Client: The target is a cytotoxic translational repressor from Eubacteriales. Where does my nanobody meet it?

Target sequence: MKISFTRRFIRSYDKLPRNIQSLFNDKLHQFMDDWRHPSFRIHELGGTDKVWSASLNMSIRFTFRFEKDSNGIVVCVMRNIGDHSHTMRSPY

Starting nanobody: EVQLQASGGGLVQAGGSLRLSCAASRSIGPSSITGWYRQAPGKQRELVASILSKRLIIYPDSVKGRFAISRDNAENTVYLQMNSLKPEDTAVYYCNTQENIDQDFWGQGTQVTVSS

Co-folded model of the target and the binder:
């Protein structure tokens, strides 16, 4: 899976506690292998923009969107990470 | 538009260490992903390590705890410290930088050979 990160994601990630950062890093490889694994509790956020939410734990989630590069290759773009309010306020 | 120079490969005995360097021709943006990949003969290219920020780092289980990726922004260089090397780590190692969804750059490979 080809993956990319927005500047918003990186800023949100940098503000997370170290243990949550480590948890995300550990789970990211699993996500890249099987993003539909039930443990992620994947669901599409409302609207037509195809933004998805994945759970990291009971409190923290991240948002992502599938996009195509100029060669037509699908890229999973990580959009934001944080608690429910944070990601719902800015899921893009 | 970004040129990557990979170096530091060589022949080493099992249990030994090597440090690979990936030098970029210019400063790389803060959202860029730089990583190391390897390819052994007859196998597919596989991820070894990626770094996106100081703390956003990815390792597959096969190298976790043995390899460490780091970035030196002043030198525009990403390093891979490889410790406790095993014969199965023998491969050509490539560095890659993705600046955005459309800009993906590969360096030339550097051979790593681990003898028993």
């Amino acid at each position: 899976m080809k993956i990319s990160f927005t500047r918003r994601f990186i800023r949100s990630y940098d503000k997370l506690p170290r243990n949550i950062q480590s948890l995300f890093n550990d789970k990211l490889h699993q996500f890249m292998d099987d993003w539909r694994h039930p443990s992620f509790r994947i669901h599409e956020l409302g609207g037509t923009d195809k933004v998805w939410s994945a759970s990291l734990n009971m409190s923290i989630r991240f948002t992502f969107r599938f996009e195509k590069d100029s060669n037509g290759i699908v890229v999973c773009v990580m959009r934001n990470i944080g608690d429910h309010s944070h990601t719902m306020r800015s899921p893009y | 538009e970004v040129q990557l120079q990979a170096s530091g490969g060589g022949l080493v005995q099992a249990g030994g260490s090597l440090r690979l360097s990936c030098a970029a021709s210019r400063s790389i943006g803060p959202s860029s992903i730089t990583g190391w990949y390897r390819q052994a003969p007859g196998k597919q290219r596989e991820l070894v390590a990626s770094i996106l920020s100081k703390r956003l780092i990815i390792y597959p289980d096969s190298v976790k705890g043995r390899f460490a990726i780091s970035r030196d922004n002043a030198e525009n260089t990403v390093y891979l410290q490889m410790n406790s090397l095993k014969p199965e780590d023998t491969a050509v190692y490539y560095c890659n930088t993705q600046e955005n969804i459309d800009q993906d750059f590969w360096g030339q490979g550097t051979q790593v050979t681990v003898s028993s």

Consultant: Numbering each chain sequentially, CDR1 and CDR2 face a site that includes target F5 on a strand and Y13, N25 and L28 in helices. CDR3 reaches target K2, D69, S70 and V75. None of these binders has been made or assayed, so every structure and outcome is a prediction.

Client: Take the best design so far as the baseline for each candidate. What does the nanobody replacement I58F do?

Consultant: Computed binding goes down. Binder I58 rests against target L28, and with phenylalanine there is no reliable placement of the nanobody. A rigid ring may fit this helical surface less well than a branched chain.

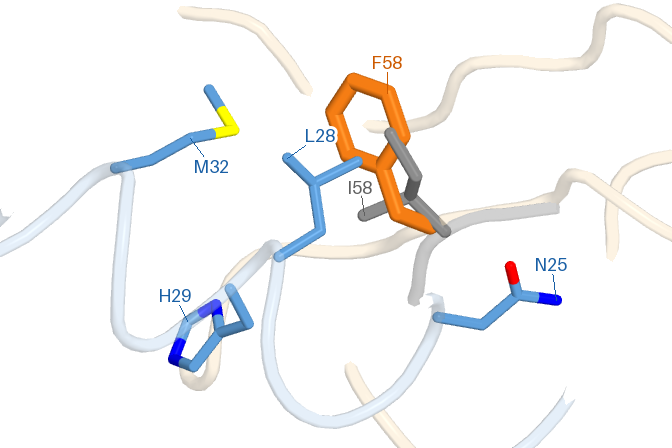
I58F beside target N25, L28, H29 and M32, with the old side chain gray, the new one orange and target residues blue. In every panel, a dashed line is a polar contact in that particular model; the text counts only contacts that most of the models share.

Client: What about L56Q+I101R?

Consultant: It sends computed binding far down. Binder L56 lies against target F5 and Y13, and binder I101 against target D69 and V75. The candidate's pose is uncertain. Both positions trade a hydrophobic side chain for a polar or charged one, so either could be responsible.

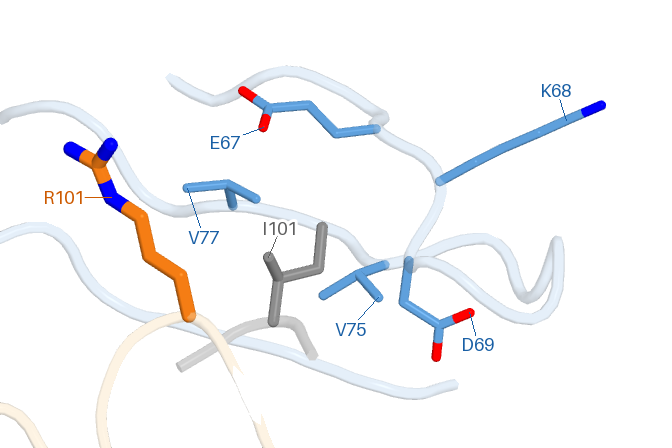
I101R overlaid on the baseline pose, near target E67, D69 and V75.

Client: And S31T+D104E?

Consultant: Computed binding goes up, making this the baseline. In CDR1, S31 only grazes the target, whereas T31, with an extra methyl group, sits against target R7 and I10. In CDR3, D104 has no lasting contact, but the longer E104 forms a salt bridge with target K2. Binder I33 also gains target I3, and binder I58 and P60 gain target H29. Neither replacement can be credited alone.

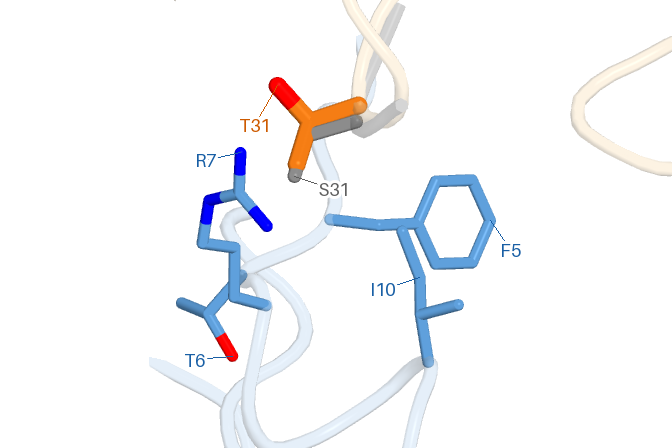
S31T with target F5, T6, R7 and I10.

Client: How does L56P+Y59Q fare?

Consultant: Computed binding drops sharply, and no dependable pose emerges. Binder Y59 only brushes target H29, so the likelier cause is losing leucine against target F5 and Y13. Proline might also distort the CDR2 backbone.

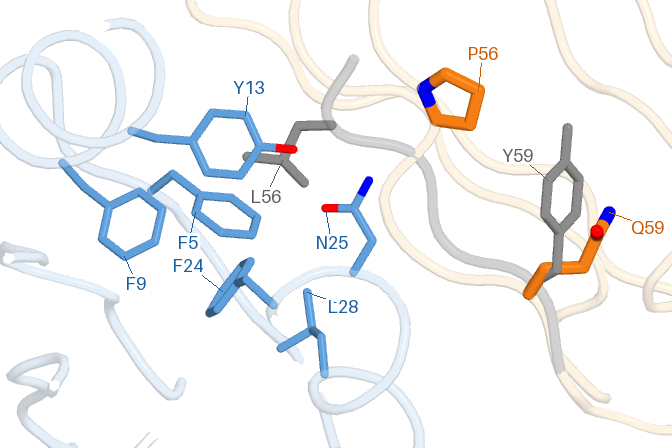
L56P+Y59Q overlaid on the baseline pose, near target F5, Y13 and F24.

Client: What happens with I57T?

Consultant: Up goes computed binding, and T57 is carried forward. Both side chains merely skim target N25, so direct contact doesn't explain it. Neighboring binder I58 now reaches target M32, which may reflect a helpful shift in CDR2, while binder D102 comes close to the like charge of target D69.

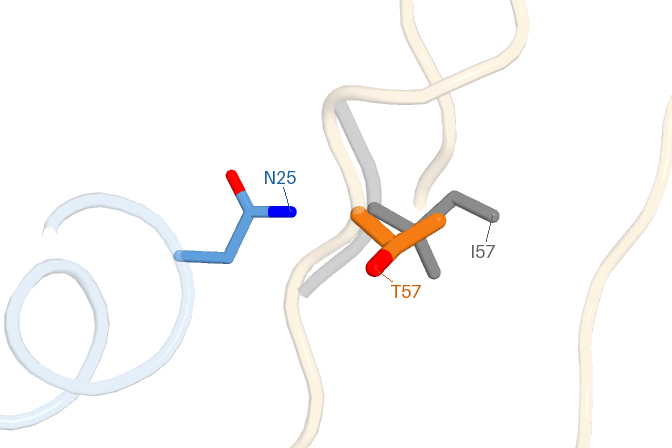
I57T beside target N25.

Client: Then what of D102N?

Consultant: Computed binding holds about level, and the baseline keeps D102. Asparagine removes the like-charge pairing with target D69 and retains a hydrogen bond to the target S70 backbone, but loses the other bond to S70 and the packing against both residues. These effects may cancel.

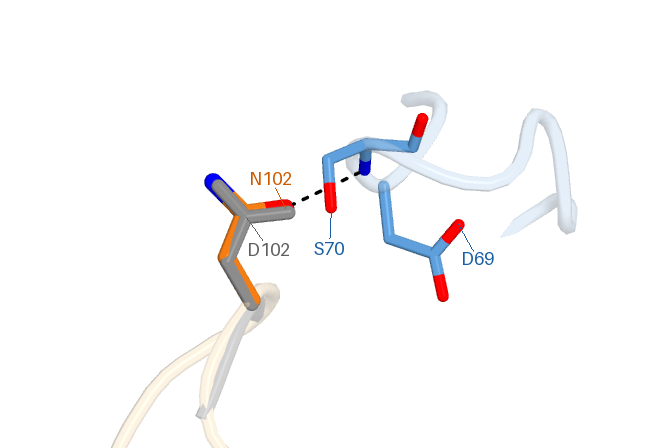
D102N with target D69 and S70.

Client: How about S53W+D102E?

Consultant: That pair takes computed binding far down. Binder E102 keeps the packing against target D69 and S70 and the hydrogen bonds to S70. Binder S53 lightly touches target I10 and D14, and W53 only D14. The contacts don't explain so large a loss.

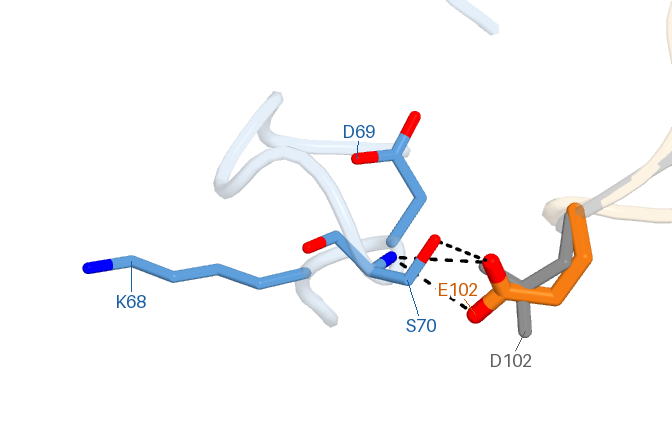
D102E with target K68, D69 and S70.

Client: And L52F+S53D?

Consultant: Computed binding falls a long way. Binder F52 still meets target F5 and I10, but D53 puts a negative charge near target D14, and binder I33 loses target I3. Repulsion, extra bulk at position 52, or both could be the cause.

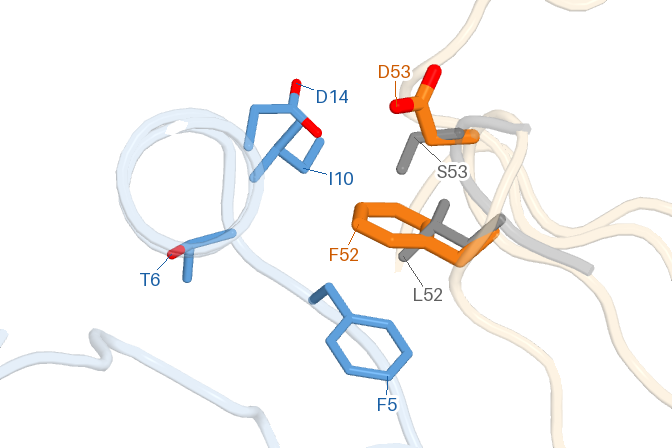
L52F+S53D with target F5, T6, I10 and D14.

Client: What does L56W give?

Consultant: A large drop in computed binding. The baseline's leucine nestles among target F5, Y13 and F24, while the tryptophan candidate has no trustworthy pose. Hydrophobicity alone seems insufficient, perhaps because the double ring is too big for this aromatic pocket.

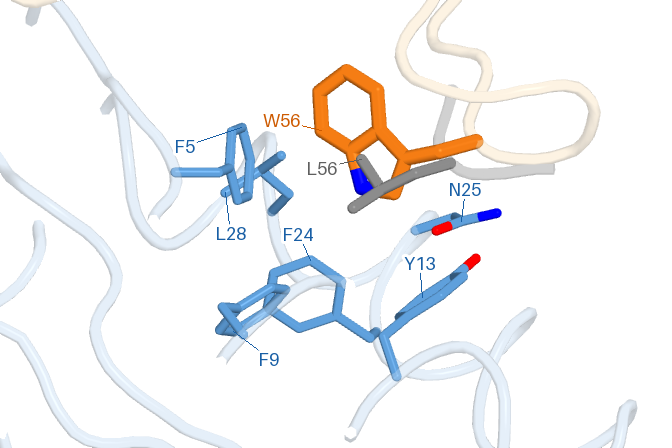
L56W among target F5, F9, Y13 and F24.

Client: And L56Q by itself?

Consultant: Computed binding again goes far down, with the pose unresolved. This replacement is therefore damaging without I101R. Glutamine is near leucine in size, which suggests that its polar amide is poorly suited to those target rings.

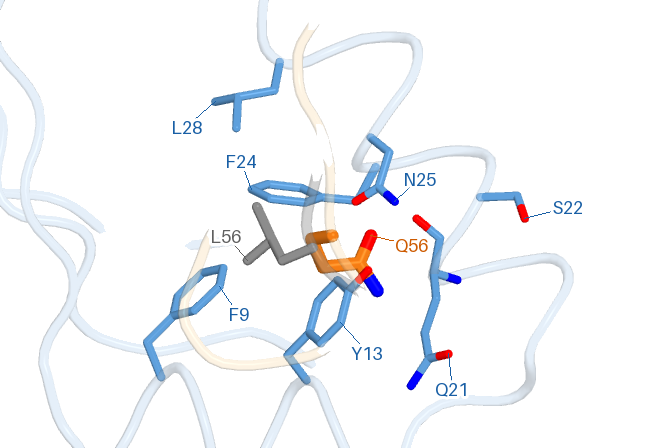
L56Q overlaid on the baseline pose, near target F9, Y13, F24 and N25.

Client: What comes of T57Q+I101N?

Consultant: Computed binding goes down. Binder position 57 still just skims target N25. Binder I101 leans on target D69 and V75 and makes a backbone hydrogen bond to target K2, whereas N101 has only glancing contacts. Binder D102 also loses its packing against target S70. A loosened CDR3 is plausible, though I101N isn't isolated.

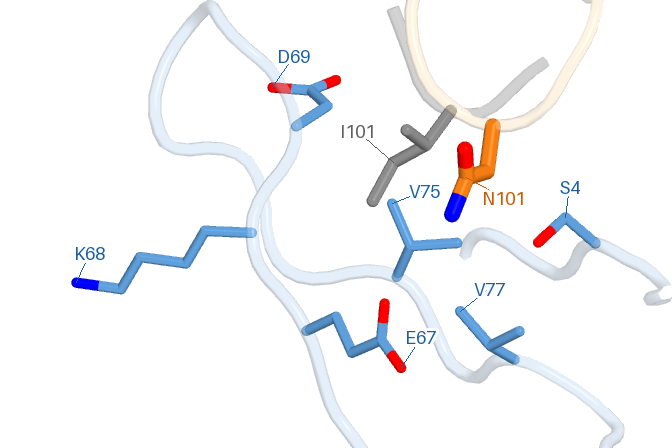
I101N with target S4, E67, D69, V75 and V77.

Client: Does Y59N change anything?

Consultant: It brings computed binding down. Either side chain only brushes target H29, but binder I58 loses its contact with that histidine, even as binder L56 gains target F9. Tyrosine may help indirectly by positioning its neighbor.

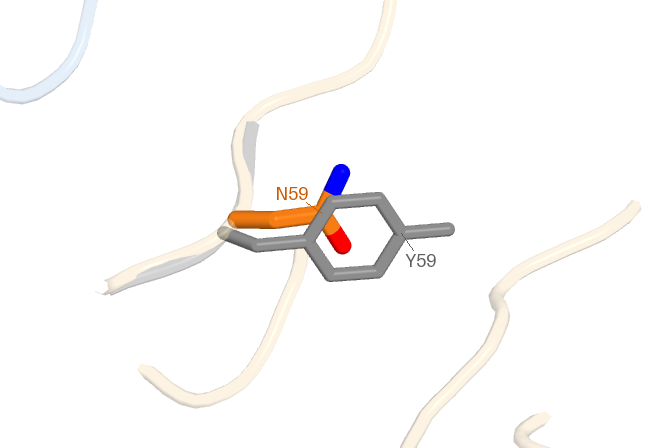
Y59N, with no target residue near enough to be drawn.

Client: What about L56E+I58L?

Consultant: Computed binding goes down steeply, leaving no credible pose. Burying a charge where leucine meets target F5, Y13 and F24 is probably costly. Binder I58 covers target L28, H29 and M32, but the effect of leucine there can't be separated out.

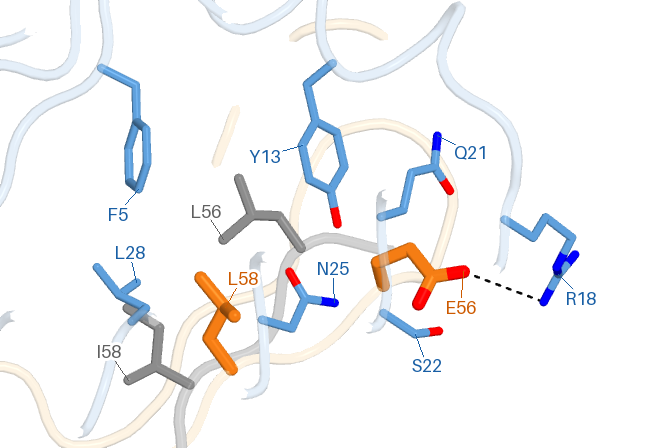
L56E+I58L with target F5, Y13, N25 and L28.

Client: And R55I+Y59L?

Consultant: Computed binding is far lower. Binder R55 lies against target R18 despite their like charges, and makes backbone hydrogen bonds to target Y13 and N25. I55 instead touches target Y13 and Q21, keeping only the N25 bond. Binder L59, like the tyrosine, hardly meets target H29. The lost bond may matter, but Y59N suggests that removing tyrosine could too.

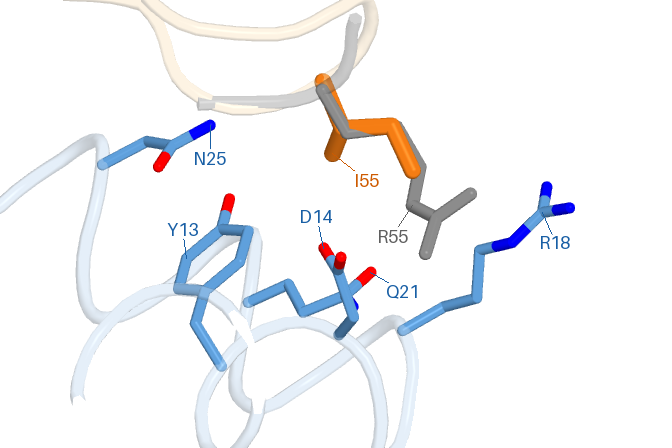
R55I with target Y13, R18, Q21 and N25.

Client: How does I58Y do?

Consultant: It pushes computed binding far down. Tyrosine keeps isoleucine's contacts with target H29 and M32 but loses L28, and binder P60 parts from target H29. Together with I58F, this suggests that an aromatic ring fits poorly here.

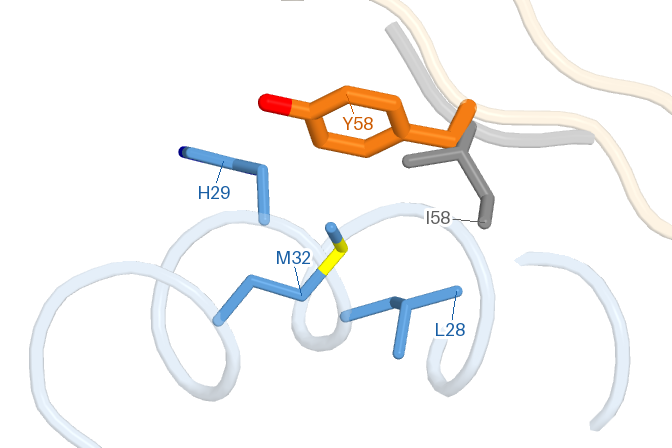
I58Y with target L28, H29 and M32.

Client: What about L52V?

Consultant: Computed binding goes up, and V52 joins the baseline. The shorter valine still contacts target F5 and I10, while binder T31 loses target I10. No new contact explains the gain, though a compact side chain may fit more easily.

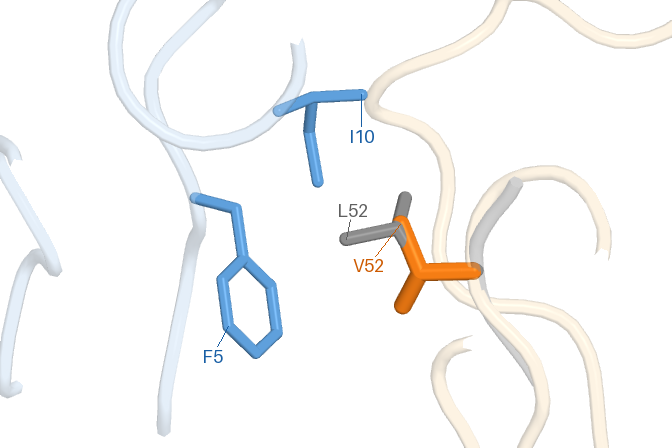
L52V with target F5 and I10.

Client: And P30A+V52P?

Consultant: Computed binding goes down heavily. Binder A30 loses proline's faint touch on target I10, and P52 keeps target F5 but not I10. Binder Q98 and D102 each lose a hydrogen bond, to target I3 and S70 respectively. Binder I33, S53 and R55 gain contacts with target S4, I10 and D14, in that order. Removing one proline and adding another may reshape the loops unfavorably.

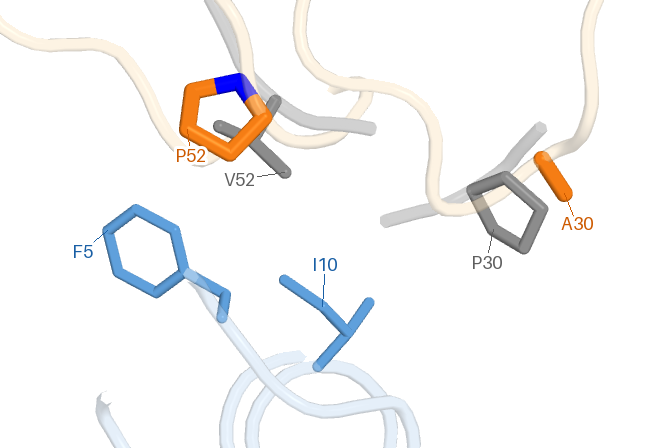
P30A+V52P with target F5 and I10.

Client: Which design is best overall?

Consultant: The one carrying S31T+L52V+I57T+D104E. Its computed binding is far above the start's, and its interface is confidently predicted.

Final nanobody: EVQLQASGGGLVQAGGSLRLSCAASRSIGPTSITGWYRQAPGKQRELVASIVSKRLTIYPDSVKGRFAISRDNAENTVYLQMNSLKPEDTAVYYCNTQENIDQEFWGQGTQVTVSS

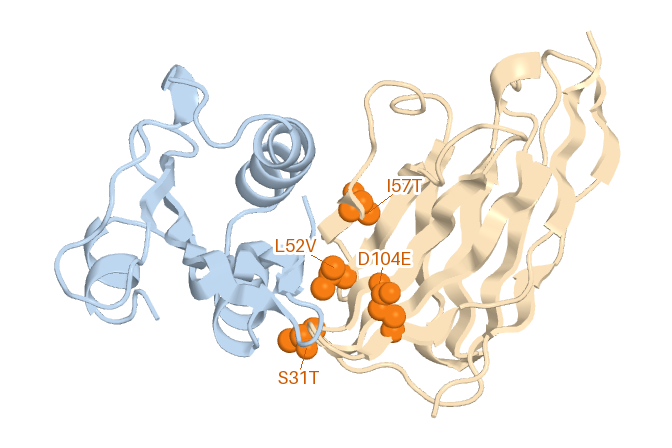
The final complex, with the target pale blue, the binder pale orange and side chains that differ from the start as orange spheres.

Client: So what does this target want from a binder?

Consultant: The predictions favor branched, nonpolar side chains in CDR2: L56 among target F5, Y13 and F24, I58 across target L28, H29 and M32, and a compact V52 on target F5 and I10. In CDR1, T31 meets target R7, and I33 meets target I3 and F5. In CDR3, I101 covers target D69 and V75.

Binder R55, Q98 and D102 add modelled hydrogen bonds, although asparagine does about as well at 102. Binder T57 and Y59 are favored despite little direct contact. E104 comes from a favorable pair, but its salt bridge is not among the final contacts.

The predictions argue against polar or very bulky side chains at binder 56 and aromatic rings at 58. Paired replacements warn, less certainly, against polar residues at 101, an acid facing target D14, and proline in CDR2.